Reading a minibinder interface through its side-chain swaps

The target is a protein, or one domain of a protein, from Photorhabdus luminescens subsp. laumondii TTO1 (genome segment 11/17): MTGRLLSTVTVGRWMSPEELQKMRDTGKVVQSTTGTTHVGYPANIDAFGKQAKPGTVYIEFDVPEKSLIKTNDEWAKIVGPDSLEGRLAKRKGLPVPEMPEVANIEIKAQKTTEGIMTVCKK

The starting design is a 70-residue minibinder: GNGGSSAEEGQELIDIMWDVLDAISRLKKLIRVMRSSGRPDEEIIRTARSLIRNLRRLFRILNRIALAMN

The predicted pose of the binder on its target:
Amino acid sequence: MTGRLLSTVTVGRWMSPEELQKMRDTGKVVQSTTGTTHVGYPANIDAFGKQAKPGTVYIEFDVPEKSLIKTNDEWAKIVGPDSLEGRLAKRKGLPVPEMPEVANIEIKAQKTTEGIMTVCKK
Amino acid sequence: GNGGSSAEEGQELIDIMWDVLDAISRLKKLIRVMRSSGRPDEEIIRTARSLIRNLRRLFRILNRIALAMN
């Protein structure tokens, strides 16, 4: 086998411990309530870092590059079956997007009442 | 408790803020496509710009709420 069938990229997202556990349990990106999950691309701990609630964690992980829809130079979205795109596909009888598999999940920081505490790797 | 974790509820607010940014991005794309068409409609373009302004205002309000909840 030569070459790769898929190219992956690293994205970043502040998430609740519950979202992280669901992602670990399924091996897939977790849908938000709108069926769309937003990520920093390139990965950026400061994307909503100030707004992140104490108790959340900043996670970096790899997804197939083709699963990303760039919204601007700093972030992208990943759409699933419950998204607008997914619901339209269902209505039209077209292939429904599925959330992609994730790899290399890393906890890089946590949010505390005193601010962001990075996880230092040497 | 409230029937959910505070961190999970805070993430839902942030996800809504992301959705507002996505809506702005979609409207900017609509304007771009309309301007490159053979028959651009200025009323549609002006309406899209007005919606972008309103969504930016909504984003600022949501951001203040998110920060106040911390």

The binder lays two helices against the site. There the target offers aromatic surfaces (His38, Phe48, Trp75), charged side chains (Arg13, Glu18, Lys77, Glu85), and backbone available for hydrogen bonding from Lys50 to Lys53. All structures and outcomes here are computed, not measured.

Each variant is compared with the template, the best design so far. Below, target residues are marked as such, and all others belong to the binder.

Does p.Val20Ile/p.Leu67Glu/p.Asn70Gln improve complementarity with the target?

Prediction: No, binding worsens. In the template, Leu67 rests against target Lys50 and Gln51, Asn70 hydrogen-bonds to the nearby target backbone, and Val20 makes no stable contact. The variant cannot be placed reliably. Putting a charge where leucine packed may be the cost, though that swap is not isolated.

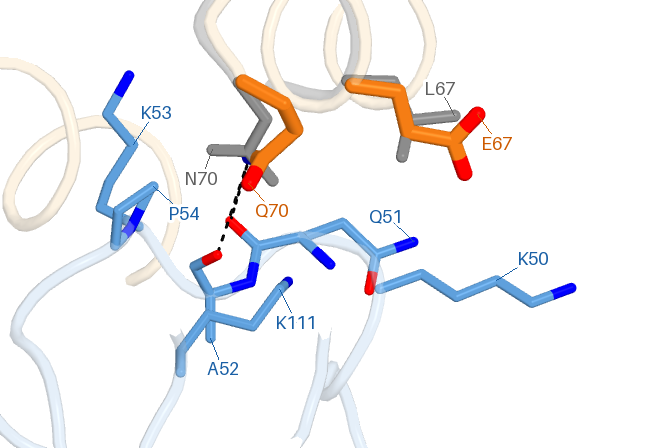
Swaps p.Leu67Glu/p.Asn70Gln near target Lys50, Gln51 and Ala52, with old side chains gray, new ones orange and target residues blue. Only one of the repeated predictions is pictured each time, with dashes for its possible hydrogen bonds; a bond that most other predictions lack is treated as absent in the text.

Could you say whether p.Glu8Gln/p.Asn70Gln is a favourable change?

Prediction: Neutral, so the template stays. Gln8 removes a negative charge beside target Glu18 and hydrogen-bonds to target Ser16. The longer Gln70 bonds to the backbone of target Gln51 and Ala52, instead of Lys50 and Ala52, and reaches target Lys111. These contacts bring no clear net gain.

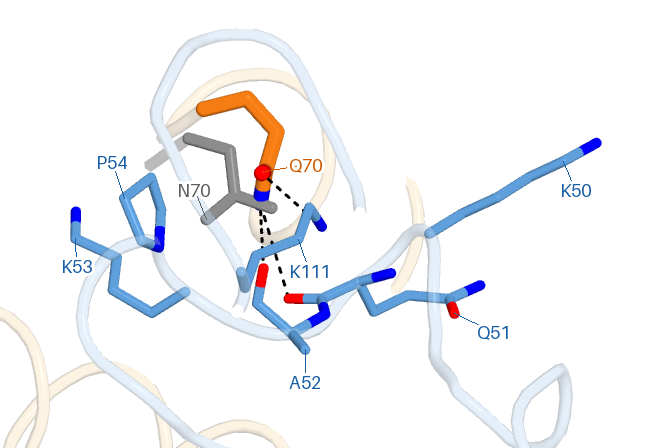
Swap p.Asn70Gln beside target Gln51, Ala52 and Lys111.

Would ordering p.Arg26Gln/p.Asn70Gln give me a better binder?

Prediction: No, an equivalent one. Gln70 makes the same bonds as in the previous variant. Arg26 forms a salt bridge with target Glu85 but sits near the positive target Lys77, which Gln26 merely grazes. Losing an attraction and a repulsion together may even out.

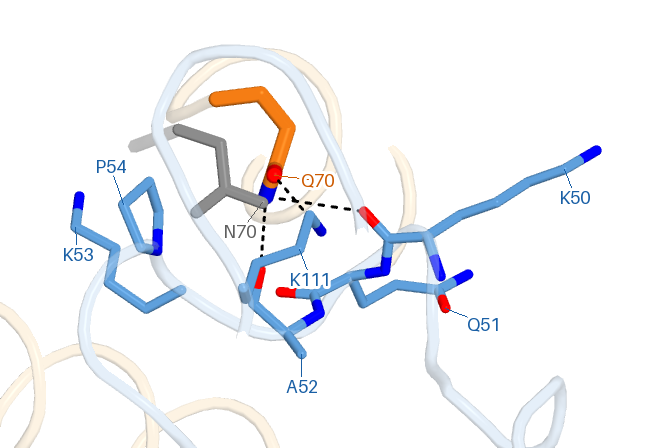
Swap p.Asn70Gln with target Lys50 to Pro54 and Lys111.

True or false: p.Ile14Lys/p.Arg26Asn would boost predicted affinity?

Prediction: False; affinity falls sharply, and no dependable pose emerges. Ile14 packs against target Phe48 and Gln51. Since losing Arg26 was just tolerated, the likelier cause is lysine's charge, which is costly to bury against an aromatic ring.

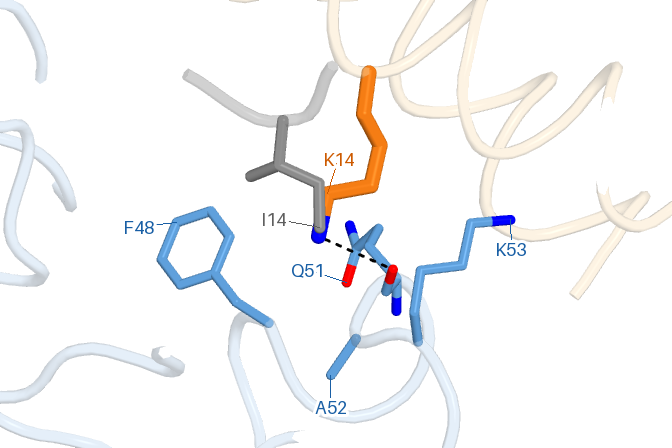
Swap p.Ile14Lys beside target Phe48 and Gln51.

What's the likely effect of p.Met17Leu/p.Phe59Asp?

Prediction: Likely a large loss in binding. Met17 and Phe59 both lie against target Phe48. Leucine branches where methionine is slender, and aspartate replaces a ring with a charge. Poorer cover for target Phe48 is plausible, but the variant's placement is uncertain.

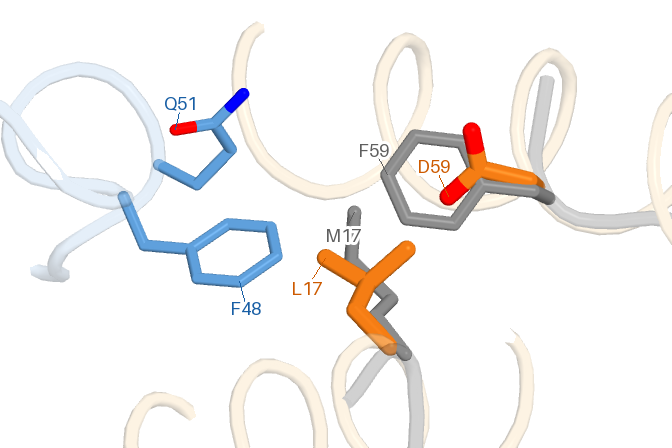
Swaps p.Met17Leu/p.Phe59Asp near target Phe48 and Gln51.

Is p.Gln11Asp/p.Met17Ser/p.Trp18Tyr a weaker or stronger partner?

Prediction: Much weaker, it appears, with no trustworthy pose. In the template, Gln11 bonds to the backbone of target Trp14, while Trp18 spans target His38, Ala47, Phe48 and Trp75. Shrinking both Met17 and Trp18 probably strips away too much nonpolar surface.

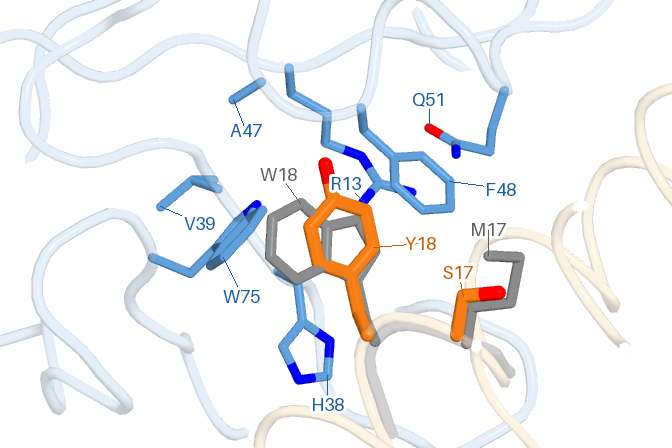
Swaps p.Met17Ser/p.Trp18Tyr among target His38, Phe48 and Trp75.

Does p.Ser6Trp/p.Trp18Phe/p.Ala66Gln improve the fit?

Prediction: No, binding worsens greatly, and the new contacts are unresolved. Phenylalanine keeps position 18 aromatic but lacks tryptophan's breadth. Ser6, which brushes target Lys53, and Ala66, against target Gln51, both grow, so crowding could also contribute.

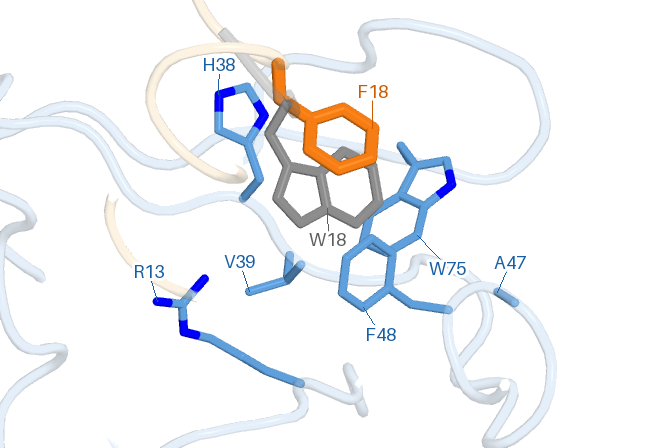
Swap p.Trp18Phe among target His38, Phe48 and Trp75.

Could you say whether p.Gln11Val/p.Ser25Ala favours binding?

Prediction: Yes, it is favourable, and this becomes the template. Hydrogen bonds to the backbone of target Trp14 and Thr71 disappear, leaving Val11 only skimming target Thr33 and Ala25 skimming target Thr71. Elsewhere, Met17 reaches target Gln51 and Glu8 escapes the like charge of target Glu18, though Asp15 nears target Glu19. The contacts do not clearly explain the gain.

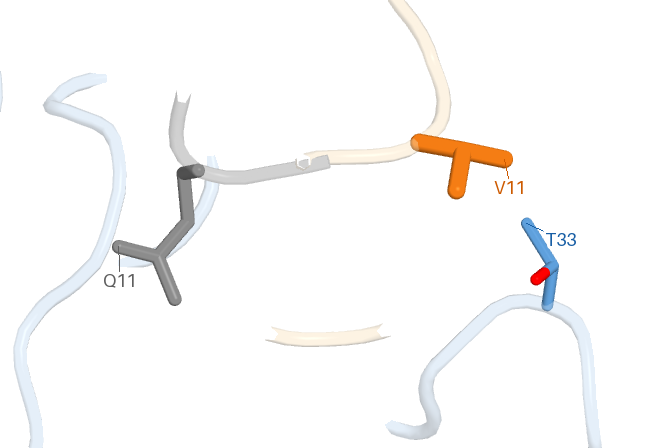
Swap p.Gln11Val near target Thr33, with the old binder laid onto the new pose.

Would ordering p.Gly4Met/p.Phe59Tyr give me a better binder than I have now?

Prediction: Yes, a better binder, and both swaps carry forward. Tyr59 meets target Phe48 as phenylalanine did, and position 4 has no lasting contact before or after. Ala7 now touches target Ser16, and the preceding shifts at Glu8, Asp15 and Met17 reverse. The source of the benefit is unclear.

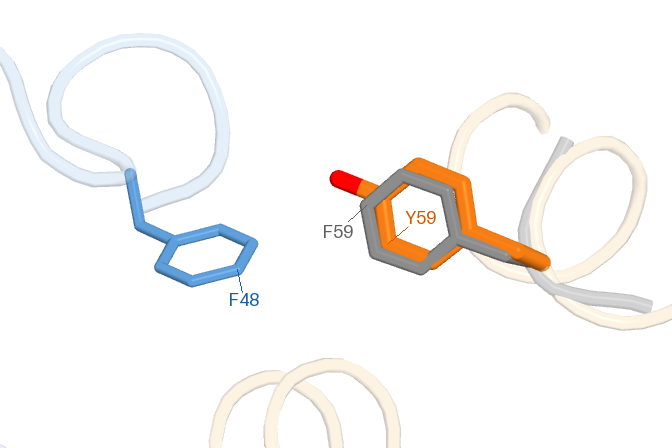
Swap p.Phe59Tyr beside target Phe48.

True or false: p.Met17Tyr/p.Trp18Tyr/p.Asp19His would raise predicted affinity?

Prediction: False; affinity drops steeply, and the binder finds no convincing placement. Met17 and Trp18 cover target Phe48, and Asp19 hydrogen-bonds to target His38. Reshaping all three neighbours probably upsets a closely fitted patch.

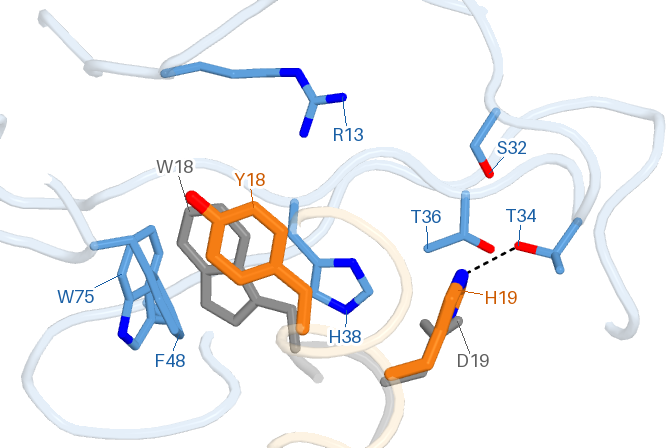
Swaps p.Trp18Tyr/p.Asp19His near target His38, Phe48 and Trp75.

What's the likely effect of p.Asp22Ser/p.Arg26Glu?

Prediction: Likely no real change, and the template stays. Ser22 gives up the salt bridge to target Lys77 and just brushes target His38 and Thr71. Glu26 loses both the bridge to target Glu85 and the repulsion from target Lys77. These salt bridges seem dispensable, at least when removed together.

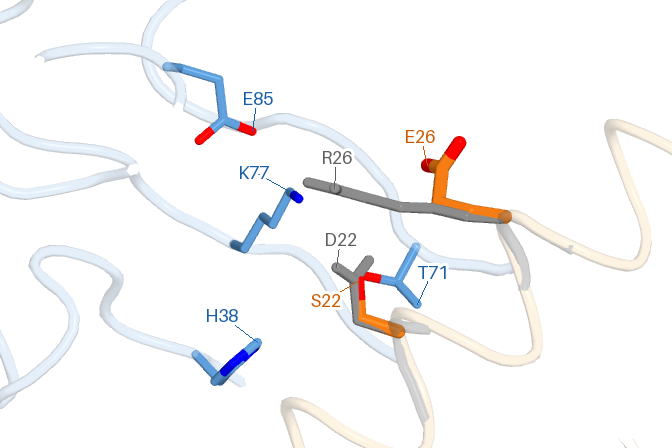
Swaps p.Asp22Ser/p.Arg26Glu near target Lys77 and Glu85.

Is p.Met17Val/p.Asn70Tyr a weaker or stronger partner?

Prediction: Far weaker, it appears, with no reliable pose to inspect. Valine is shorter than methionine and less suited to a helix, so it may miss target Phe48. Tyrosine lacks the amide that lets Asn70 bond to the target backbone from Lys50 to Ala52. Either could be responsible.

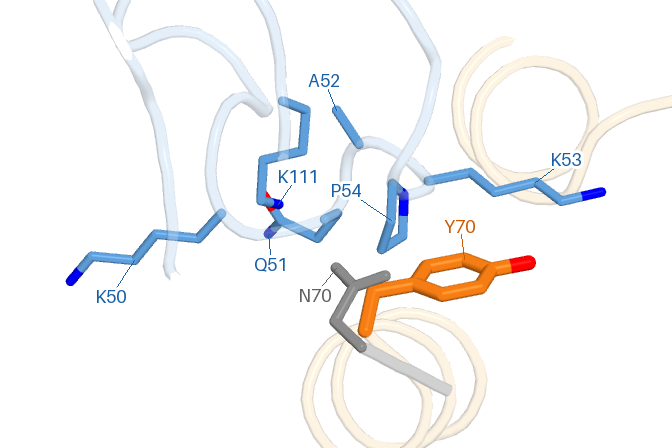
Swap p.Asn70Tyr beside target Lys50, Gln51 and Ala52.

Does p.Ala25Leu/p.Val33Asp/p.Asn70Gln improve complementarity?

Prediction: Yes, binding improves, making this the template. Leu25 settles against target Thr71, which alanine hardly reached, and Gln70 again bonds to target Gln51, Ala52 and Lys111. Position 33 stays out of steady contact. Trp18 also gains target Ala47, and Asp19 bonds to target Thr34. Earlier variants with Gln70 brought no gain, so Leu25 is a plausible contributor, though it is not tested alone.

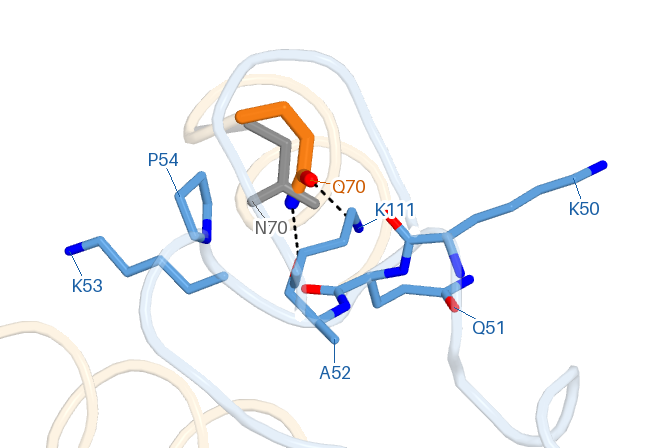
Swap p.Asn70Gln near target Gln51, Ala52 and Lys111.

Could you say whether p.Ile14Trp/p.Leu25Tyr/p.Leu67Thr is favourable?

Prediction: No, it is strongly unfavourable, and the pose becomes uncertain. Ile14 fits against target Phe48, Gln51 and Ala52, where tryptophan may be too bulky. Tyrosine also adds bulk by target Thr71, while threonine offers less packing surface to target Lys50 and Gln51.

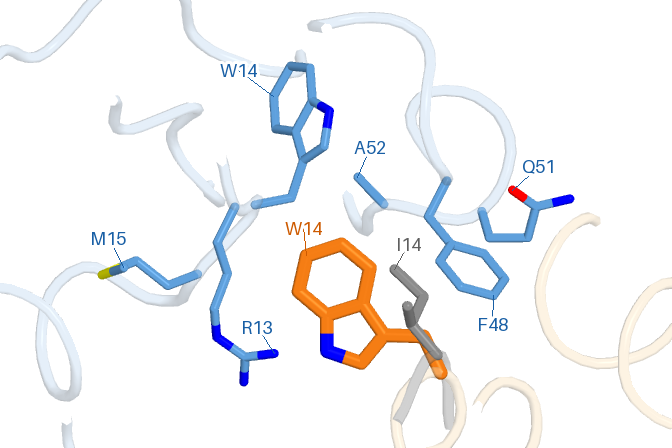
Swap p.Ile14Trp among target Phe48, Gln51 and Ala52.

Would ordering p.Glu8Asp/p.Leu21Val/p.Asp22Asn give me a better binder?

Prediction: No, a much worse one. Asp8 bonds to target Ser16 but remains near the negative target Glu18, and Val21 still touches target Trp75. Asn22 trades the salt bridge with target Lys77 for a hydrogen bond to target Thr71. Meanwhile Asp19, Leu25 and Leu67 lose target Thr34, Thr71 and Gln51, respectively. Since losing that bridge was tolerated earlier, this wider loosening may matter more.

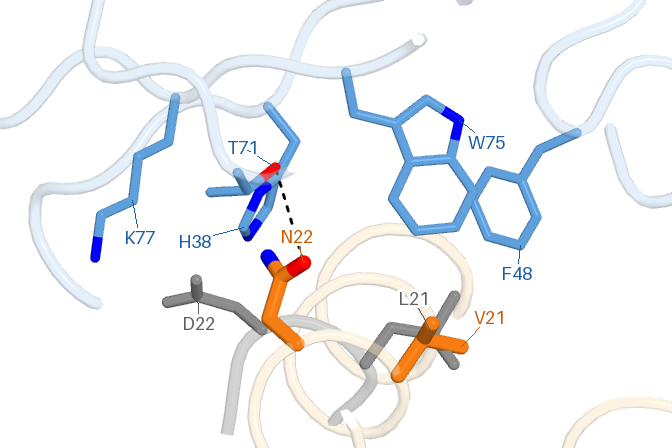
Swaps p.Leu21Val/p.Asp22Asn near target Thr71, Trp75 and Lys77.

True or false: p.Asp15Thr/p.Arg26Glu/p.Asn63Tyr would boost predicted affinity?

Prediction: False; affinity goes far down, leaving no credible pose. Threonine cannot replace the salt bridge from Asp15 to target Arg13, and tyrosine may not fit where Asn63 bonds to target Gln51. Glu26 was tolerated before, which points towards these other swaps.

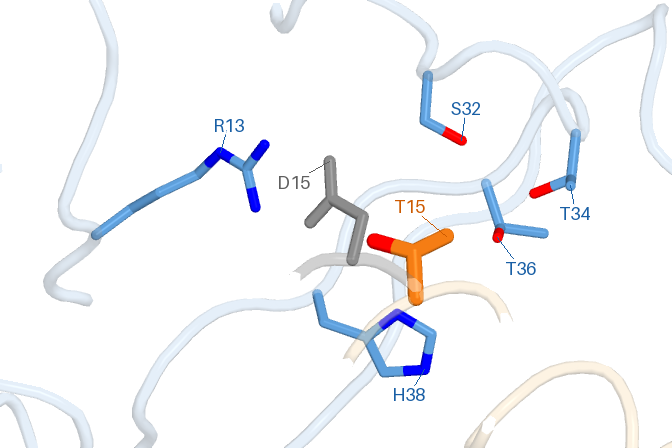
Swap p.Asp15Thr near target Arg13 and His38.

What's the likely effect of p.Glu8Gln/p.Gln70Ile?

Prediction: Likely a loss in binding. Gln8 bonds to target Ser16, as it did in an earlier, neutral variant. Ile70 lies against target Gln51 and Pro54 but forfeits the hydrogen bonds to target Lys111 and the target backbone, which is probably the cost.

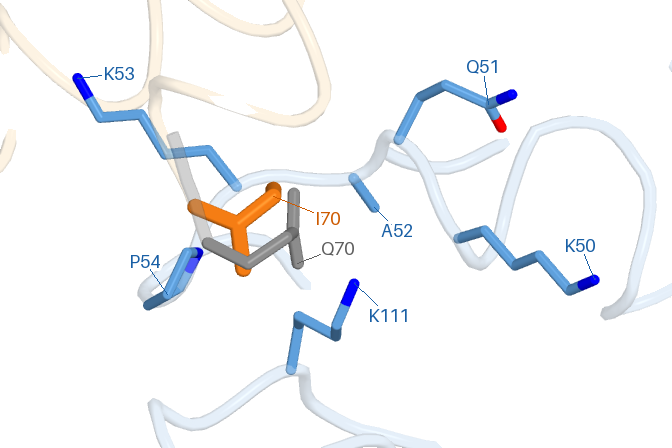
Swap p.Gln70Ile beside target Gln51, Pro54 and Lys111.

The best design carries p.Gly4Met/p.Gln11Val/p.Ser25Leu/p.Val33Asp/p.Phe59Tyr/p.Asn70Gln and is predicted to bind far better than the start: GNGMSSAEEGVELIDIMWDVLDAILRLKKLIRDMRSSGRPDEEIIRTARSLIRNLRRLYRILNRIALAMQ

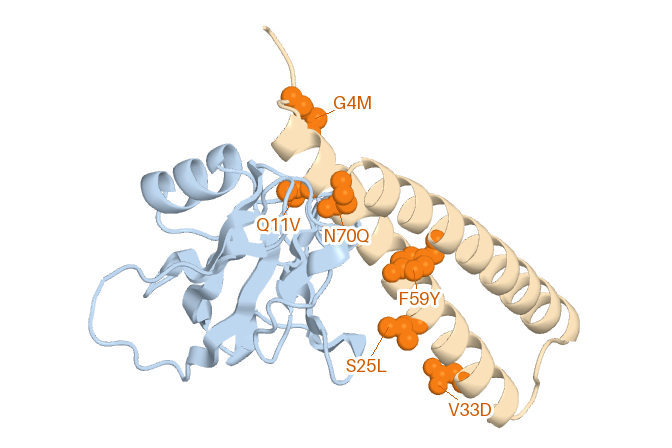
The final complex, with the target pale blue, the binder pale orange and side chains that differ from the start as orange spheres.

The predictions favour a closely fitted nonpolar centre: Ile14, Met17 and Trp18 around target Phe48, with Trp18 and Leu21 against target Trp75. Around it, they favour short polar side chains, with Asp15 facing target Arg13, Asp19 facing target Thr34 and His38, and Asn63 facing target Gln51. Ala66 and Leu67 supply packing on target Gln51, and an amide at position 70 suits the adjoining target backbone.

Val11, which ends up against target Met15 and Ser16, and Leu25, against target Thr71, accompany predicted gains, while position 26 seems permissive. Because the swaps come in groups, these preferences are inferences. The predictions argue against adding charge or bulk at position 14, replacing Met17, shrinking Trp18, or putting acidic side chains at positions 59 and 67.